The target is the archaeal 30S ribosomal protein S15.

Target sequence: MARRKFKRRGGPGRSRPRTQTPRTAMLNLHRLGSFKYDLREILNASPMDKDTIPTVVANIIAKASRVSINDTKEYIRDIHKQGVIDKIAADDSCTLLDRYSKWR

Starting nanobody, numbered sequentially along the chain: QVQLVESGGGLVQPGGSLRLSCAASGRNINEYTLNWVRQPPGKGLEWVSGIFGDGRSTTYADSVEGRFTIIRDNDKKMVYLQMTSLKTEDTAVYYCARTGPHGPGFDYEGQGTQVTVSS

Co-folded model of the target and the binder:
């Protein structure tokens, strides 16, 4: 059978252009404006205190753009466990982060 | 402008029950998330439970979920914490607090109410 089909050409060493950076998902900054709008829609529709929303939005954007999507989900989980955000809005915000993410 | 006054603490045996009350006043108090936080002896503040202004959405710390129930009556401007299956680890001063406007953190003004769970 086609041994060449199972053996992809990997030169003498599978050197890989992909080993440059760790796999870290980050917010896709080309879509930052749409992400911010959608996030505010989620939080404004929630029972969250309205005066906390600007700070939470700023923190989510800062962490997702400068640290990682996963660290941002931990922040959302933490503020849910502190009574800042309800479960539905927390889950929706995490799903939104995945939709707007890219690998770095 | 926001006043939060706690009552209902006391001494109970392990496995007992107790209901804390919080009288809440201030402009737009019904729009704010209200919480119970506690300070065990020699430790910092620990969040216990919260209830949003809709009076229906509630949150609990893992350590109390299933044992404590937060209830809100917006007409009477009261928040309650019904505690059951109390443990010695629940010994603390309990405070009623609003969620702070800058994210995690709490604004509280009262003296708190002492709960002691001891044989």
């Amino acid at each position: 059978m086609a041994r060449r089909k199972f053996k992809r050409r990997g030169g003498p060493g599978r050197s890989r252009p992909r080993t440059q950076t760790p796999r870290t998902a980050m917010l896709n900054l080309h879509r930052l404006g749409s992400f911010k709008y959608d996030l505010r829609e989620i939080l404004n529709a929630s029972p969250m205190d309205k005066d906390t929303i600007p700070t939470v939005v700023a923190n989510i954007i800062a962490k997702a753009s400068r640290v990682s999507i996963n660290d941002t989900k931990e922040y959302i989980r933490d503020i849910h466990k502190q009574g800042v955000i309800d479960k539905i809005a927390a889950d929706d915000s995490c799903t939104l982060l995945d939709r707007y993410s890219k690998w770095r | 402008q926001v006043q939060l006054v706690e009552s209902g603490g006391g001494l109970v045996q392990p496995g007992g029950s107790l209901r804390l009350s919080c009288a809440a006043s201030g402009r737009n108090i019904n729009e704010y998330t209200l919480n119970w936080v506690r300070q065990p002896p020699g430790k910092g503040l620990e969040w216990v439970s919260g209830i949003f202004g809709d009076g229906r959405s509630t949150t609990y710390a893992d350590s109390v979920e299933g044992r404590f129930t937060i209830i809100r009556d917006n007409d009477k401007k009261m928040v309650y914490l019904q505690m059951t299956s109390l443990k010695t680890e629940d010994t603390a001063v309990y405070y009623c607090a609003r969620t702070g406007p800058h994210g995690p953190g709490f604004d509280y003004e009262g003296q708190g109410t002492q709960v002691t769970v001891s044989s």

All structures and binding effects here are computed rather than measured, and they may be mistaken.

Does the Phe106Tyr variant, altered in the binder's CDR3 loop, bind more tightly than the starting design?

Prediction: Yes, more tightly. Phe106 only grazes target Gln82, whereas tyrosine hydrogen-bonds to that residue's backbone. The added hydroxyl probably gives the ring a polar anchor. This variant becomes the current lead.

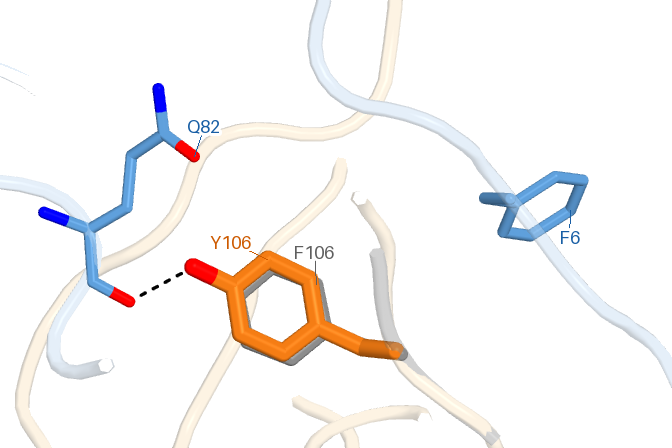
Phe106Tyr near target Phe6 and Gln82, with the old binder laid onto the new pose, the old side chain gray, the new one orange and target residues blue. In every panel, a dashed line is a polar contact in that particular model; the description keeps to bonds found in a majority of the models.

Does Tyr32Asn, in CDR1, damage binding?

Prediction: It does; binding suffers. Tyr32 lightly touches target Asp49 and Asp51, while the smaller asparagine reaches only Asp49. Binder Thr99 gains packing against target Val84, so the contacts offer no clear explanation. Tyr32 stays.

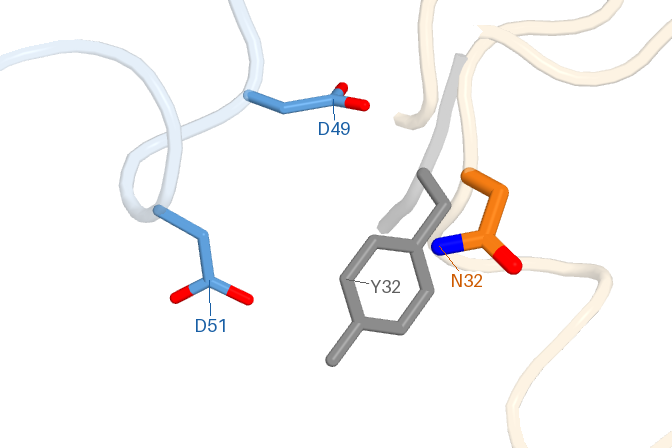
Tyr32Asn beside target Asp49 and Asp51.

Should Gly53Arg, in CDR2, go into the affinity-maturation round?

Prediction: Yes; it seems to boost binding. Glycine makes no lasting contact, but arginine packs against target Pro47 and hydrogen-bonds to the backbone of target Ser46. Binder Phe52, Thr59 and Tyr60 gain contacts with target Gly83, His80 and Lys81, respectively, while binder Ser57 leaves Pro47. The gains apparently outweigh placing a positive charge near target Lys50, and Arg53 joins the current lead.

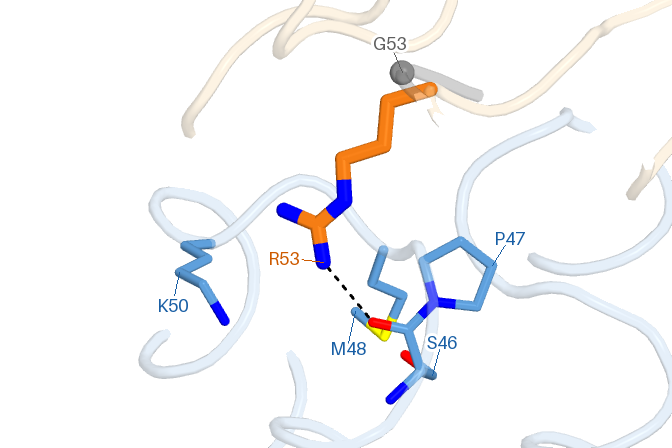
Gly53Arg with target Ser46, Pro47, Met48 and Lys50.

Does the Gly100Leu variant, altered in CDR3, bind more tightly than the current lead?

Prediction: Yes, more tightly. Both residues merely brush target Thr52. Elsewhere, binder Thr59 gains a hydrogen bond to the backbone of target His80, and binder Pro104 loses its packing against target Gln82. The benefit may be indirect, perhaps because leucine restricts the loop's flexibility. The swap is kept.

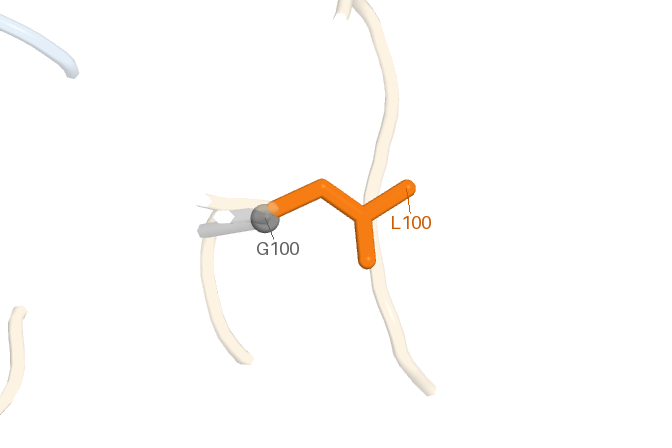
Gly100Leu, with no target residue close enough to be drawn.

Does Tyr106Ser, in CDR3, harm binding?

Prediction: It does; binding suffers badly. Serine loses tyrosine's hydrogen bond to the backbone of target Gln82 and finds no stable replacement, probably because a hydroxyl on so short a side chain cannot reach. Binder Thr59 and Tyr60 also lose their hydrogen bonds to target His80 and Lys81. Tyr106 stays.

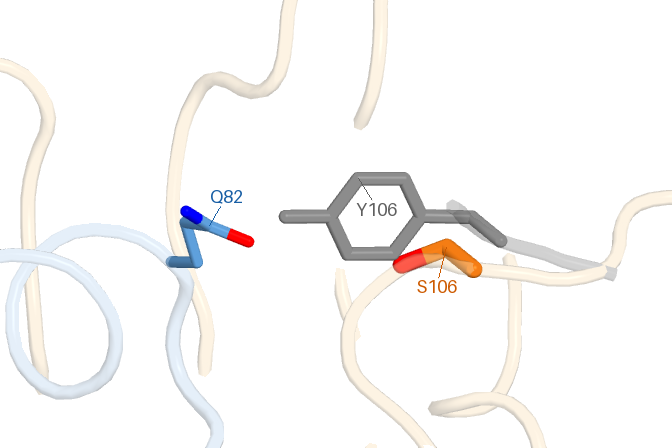
Tyr106Ser beside target Gln82.

Should Thr33His in CDR1 and Arg53Leu in CDR2 go forward together?

Prediction: No; they seem to undermine binding severely. In the current lead, Thr33 hydrogen-bonds to target Asp49 through both backbone and side chain, and Arg53 bonds to the target backbone from Ser46 to Met48. The variant cannot be placed reliably on the target. Histidine may be too bulky, and leucine's side chain cannot hydrogen-bond, but their effects cannot be separated. Neither is kept.

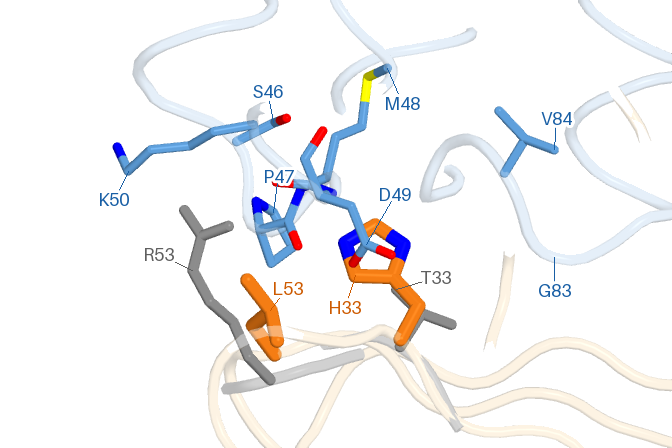
Thr33His and Arg53Leu laid onto the earlier design's pose, with target Ser46 to Lys50, Gly83 and Val84.

Does the Asp54Leu variant, altered in CDR2, hold the target more tightly than the current lead?

Prediction: No, far less tightly. Asp54 rests against target Pro47. Leucine might seem a natural partner for a proline ring, yet the variant has no dependable binding position. Aspartate's small size or charge may support the loop's shape, and it stays.

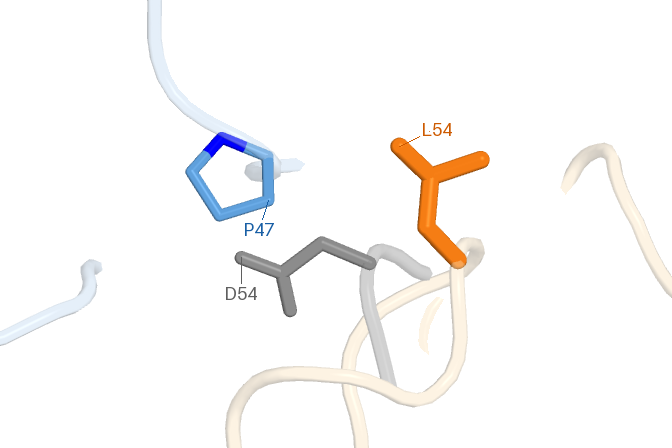
Asp54Leu beside target Pro47.

Does Glu31Gln, in CDR1, damage binding?

Prediction: It doesn't; binding is about the same. Either residue only skims target Asp49. Removing a negative charge near an aspartate could help in principle, but this position seems too peripheral for that to matter. The current lead keeps Glu31.

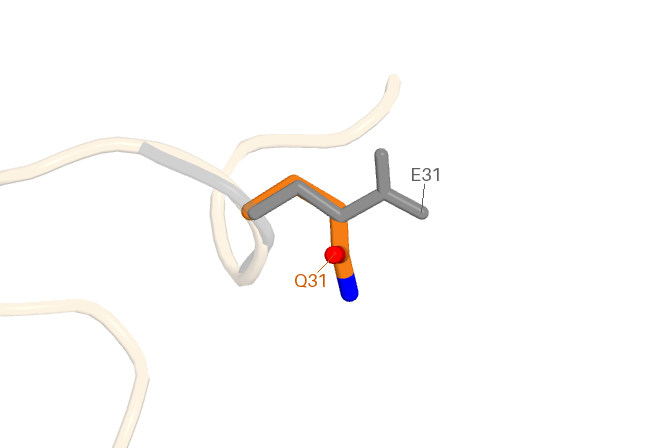
Glu31Gln, with no target residue near enough to be shown.

Does Leu100His, in CDR3, belong in the affinity-maturation round?

Prediction: No; it seems to weaken binding. Like leucine, histidine makes only glancing contact with target Thr52, but binder Arg53 loses its hydrogen bond to the backbone of target Met48. Simply replacing glycine may not be the whole story here, and leucine's nonpolar shape may suit the loop better. Leu100 stays.

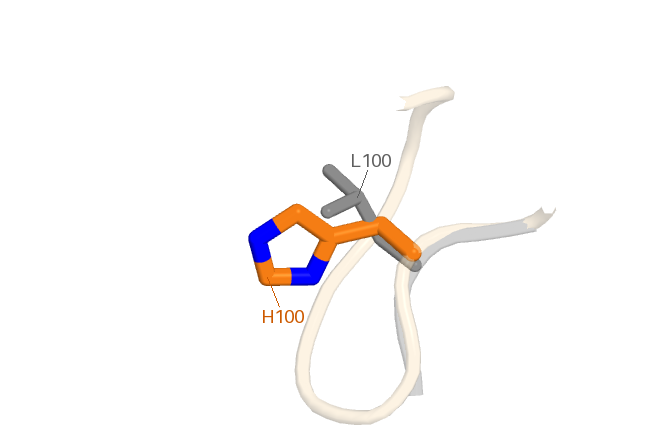
Leu100His, with no target residue within drawing distance.

Does the Asp54His variant, altered in CDR2, bind more tightly than the current lead?

Prediction: No, much less tightly. Histidine gives up aspartate's packing against target Pro47 without settling on another partner, and binder Thr59 loses its bond to target His80. Since both leucine and histidine fare poorly, the position probably needs something compact or acidic. Asp54 remains.

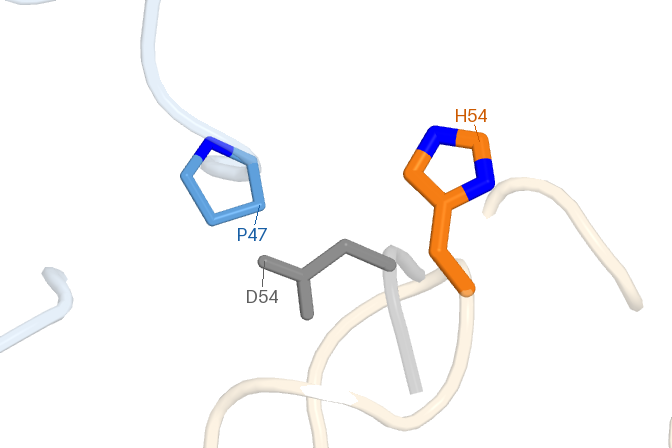
Asp54His beside target Pro47.

Do Thr33Lys in CDR1 and Thr99Asn in CDR3 together damage binding?

Prediction: They do; binding suffers greatly. In the current lead, Thr33 hydrogen-bonds to target Asp49, and Thr99 to the backbone of target Gly83. Lysine could in principle pair with Asp49, but no trustworthy arrangement of the complex emerges. The threonines may fit spaces that their replacements cannot, although neither swap can be blamed individually. Both are dropped.

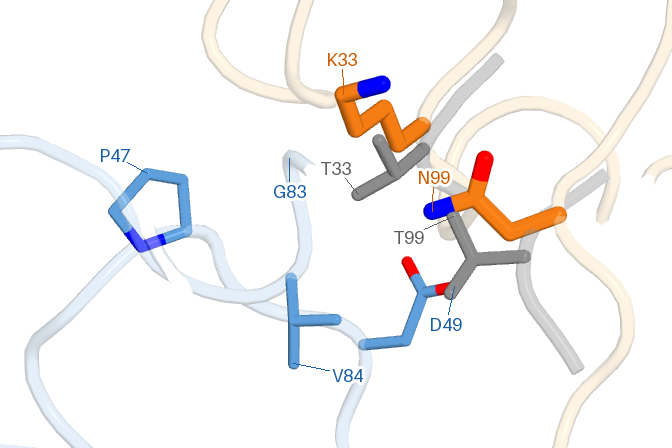
Thr33Lys and Thr99Asn with target Pro47, Asp49, Gly83 and Val84.

Should Tyr106Asn, in CDR3, be carried forward?

Prediction: No; it seems to undermine binding sharply. Asparagine loses the bond to target Gln82 and makes no persistent contact. Binder Thr59 lets go of target His80, and binder Tyr60 and Glu65 lose their links to target Lys81. New packing by binder Thr99 and Pro104 does not compensate. As with serine, polarity seems insufficient without the long aromatic side chain, so Tyr106 stays.

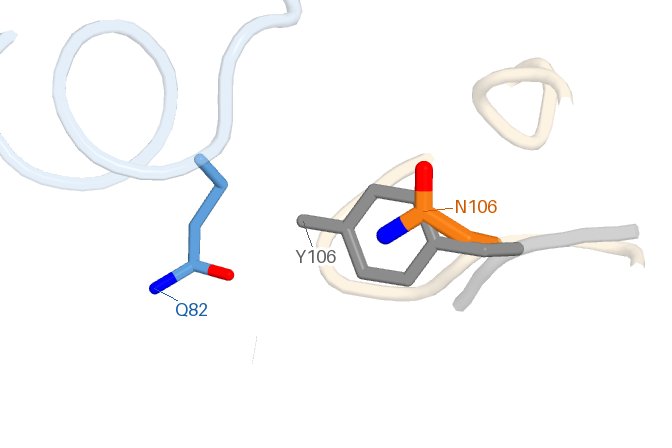
Tyr106Asn beside target Gln82.

Does the variant combining His102Ser and Pro104Glu in CDR3 bind more tightly than the current lead?

Prediction: Yes, more tightly. His102 grazes target Asp51 and Thr55, and serine grazes only Thr55. Pro104 has no stable contact at this stage, whereas Glu104 forms a backbone-to-backbone hydrogen bond with target Arg8. Binder Gly103 also bonds to Arg8, and binder Leu45 and Leu100 pack against target Phe6 and Lys5. Replacing proline frees the backbone and restores its amide hydrogen, which may help engage the target's N-terminal segment, but neither swap is tested alone. Both enter the current lead.

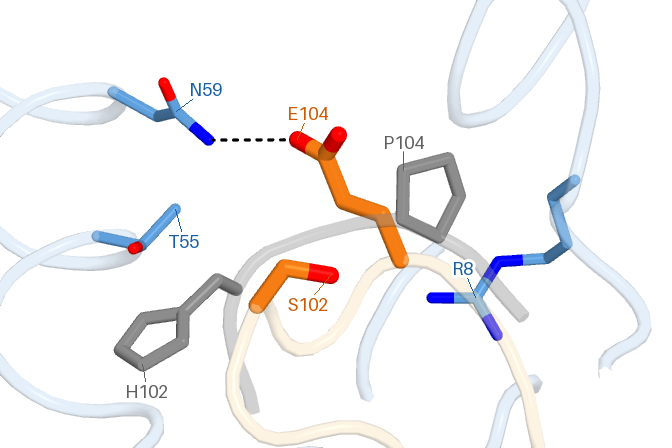
Pro104Glu and His102Ser, with the old binder laid onto the new pose, near target Arg8, Thr55 and Asn59.

Does Thr33Val, in CDR1, impair binding?

Prediction: It does; binding suffers. Valine has nearly threonine's shape and packs against target Asp49, but the hydrogen bonds to it disappear. A new salt bridge between binder Arg98 and target Asp51 does not make up the difference. This suggests that threonine's hydroxyl matters beside the carboxylate, and Thr33 stays.

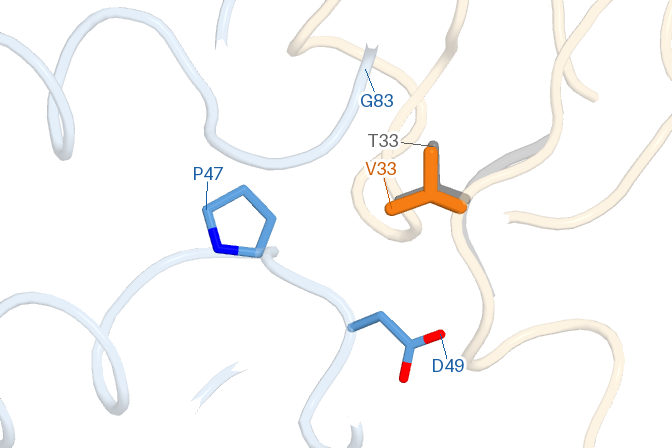
Thr33Val with target Pro47, Asp49 and Gly83.

Should Glu104Leu and Asp107Ser, both in CDR3, go into the affinity-maturation round?

Prediction: No; they seem to undermine binding. Glu104's backbone bond to target Arg8 is lost, along with Asp107's packing against target Arg3 and its salt bridges to target Arg3 and Lys5. Neither replacement holds a steady contact. Acidic residues probably suit this strongly basic segment, though each swap's share of the loss is unknown. Neither is kept.

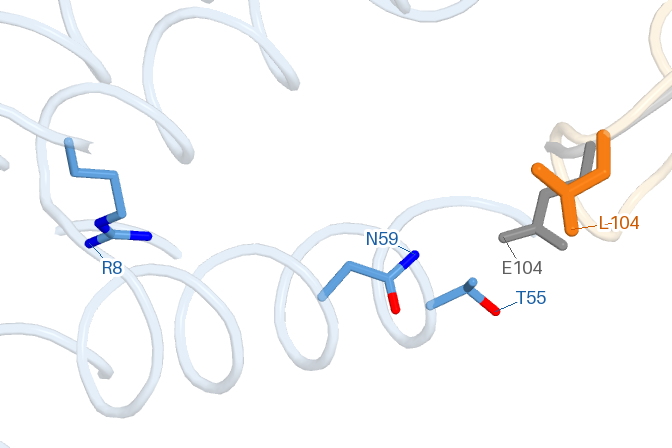
Glu104Leu with target Arg8, Thr55 and Asn59.

Does the Ser102Tyr variant, altered in CDR3, bind more tightly than the current lead?

Prediction: No, less tightly. Serine brushes target Thr55, and tyrosine adds only faint contacts with target Asp51 and Thr52. Meanwhile, binder Tyr106 loses its packing against target Arg8, and binder Thr59 trades its hydrogen bond to target His80 for packing. The bulky ring may disturb the fit, so Ser102 stays.

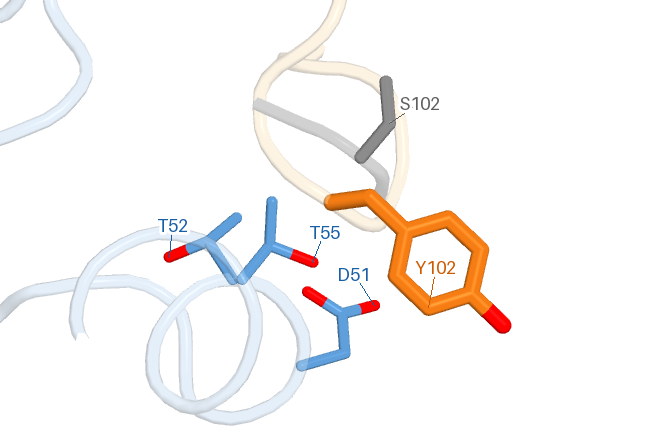
Ser102Tyr with target Asp51, Thr52 and Thr55.

Does Gly105Glu, in CDR3, damage binding?

Prediction: It does; binding weakens. Glycine lies lightly against target Phe6, Lys7 and Arg8, while glutamate packs against Lys7. Binder Val37 and Arg98 gain contacts with target Phe6 and Asp51, but Arg8 loses its hydrogen bond with binder Gly103 and its packing with binder Tyr106. Glycine's size or flexibility may count for more here than a complementary charge, and it is retained.

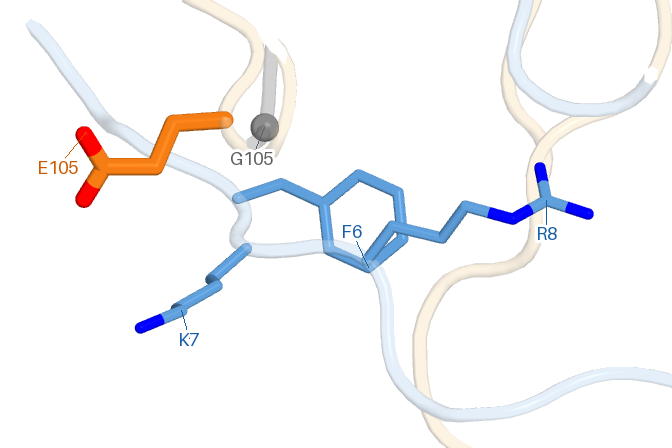
Gly105Glu with target Phe6, Lys7 and Arg8.

Should Arg53Trp, in CDR2, go into the affinity-maturation round?

Prediction: No; it seems to weaken binding greatly. Tryptophan still packs against target Pro47 and bonds to its backbone, and it removes the like charge near target Lys50. However, the hydrogen bond to target Ser46 goes, as do those from binder Thr59 and Tyr60 to target His80 and Lys81. A rigid ring probably cannot follow the target's backbone as arginine does. Arg53 stays.

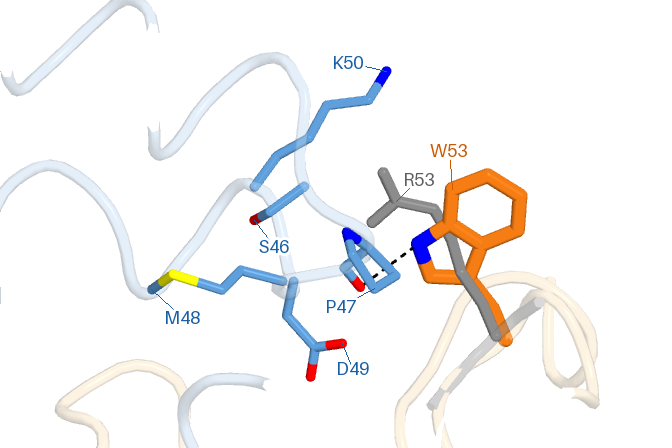
Arg53Trp with target Ser46, Pro47, Met48, Asp49 and Lys50.

The best design in the series carries Gly53Arg, Gly100Leu, His102Ser, Pro104Glu and Phe106Tyr. It is predicted to bind far better than the starting nanobody, with a confidently modelled interface.

Its sequence: QVQLVESGGGLVQPGGSLRLSCAASGRNINEYTLNWVRQPPGKGLEWVSGIFRDGRSTTYADSVEGRFTIIRDNDKKMVYLQMTSLKTEDTAVYYCARTLPSGEGYDYEGQGTQVTVSS

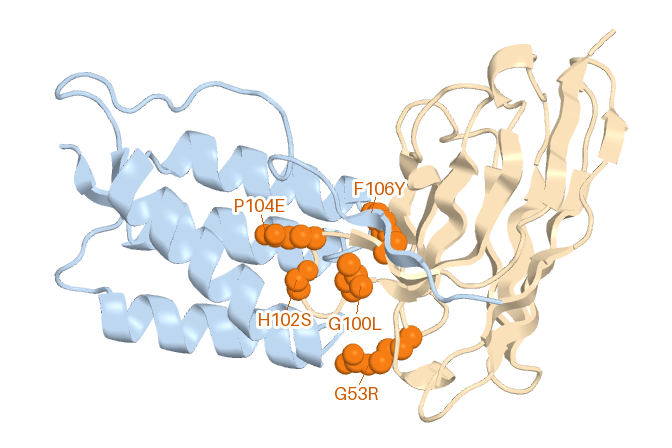
The whole final complex, with the target pale blue, the binder pale orange and the side chains that differ from the start as orange spheres.

The predictions favor a binder that engages three parts of this target. At the target's Ser46 to Asp49 loop, they favor a small hydroxyl-bearing threonine at binder position 33, arginine's flexible hydrogen-bond donors at 53 and a compact aspartate at 54. Binder Phe52 bridges this loop and the target's His80 to Asp86 stretch.

Along that stretch, binder position 106 does best with tyrosine, which combines aromatic reach with a hydroxyl for the backbone of target Gln82. Binder Trp47 adds packing, Thr59 and Tyr60 add hydrogen bonds, and Asp62 and Glu65 pair with target Lys81, although these residues, like Phe52, are never varied.

At the target's basic N-terminal segment, the models favor backbone hydrogen bonds from binder positions 103, 104, 106 and 108, with binder Asp107 facing target Arg3 and Lys5. The preferred CDR3 has leucine at 100, glycine at 105, and Ser102 together with Glu104.

The predictions argue against shortening binder Tyr106 or Tyr32, removing the hydroxyl at 33, placing tryptophan at 53 or histidine at 100, adding bulk at 54, 102 or 105, and stripping the acidic pair at 104 and 107. Above all, they favor keeping well-placed hydrogen bonds, many of them to the target's backbone, over trading them for extra packing.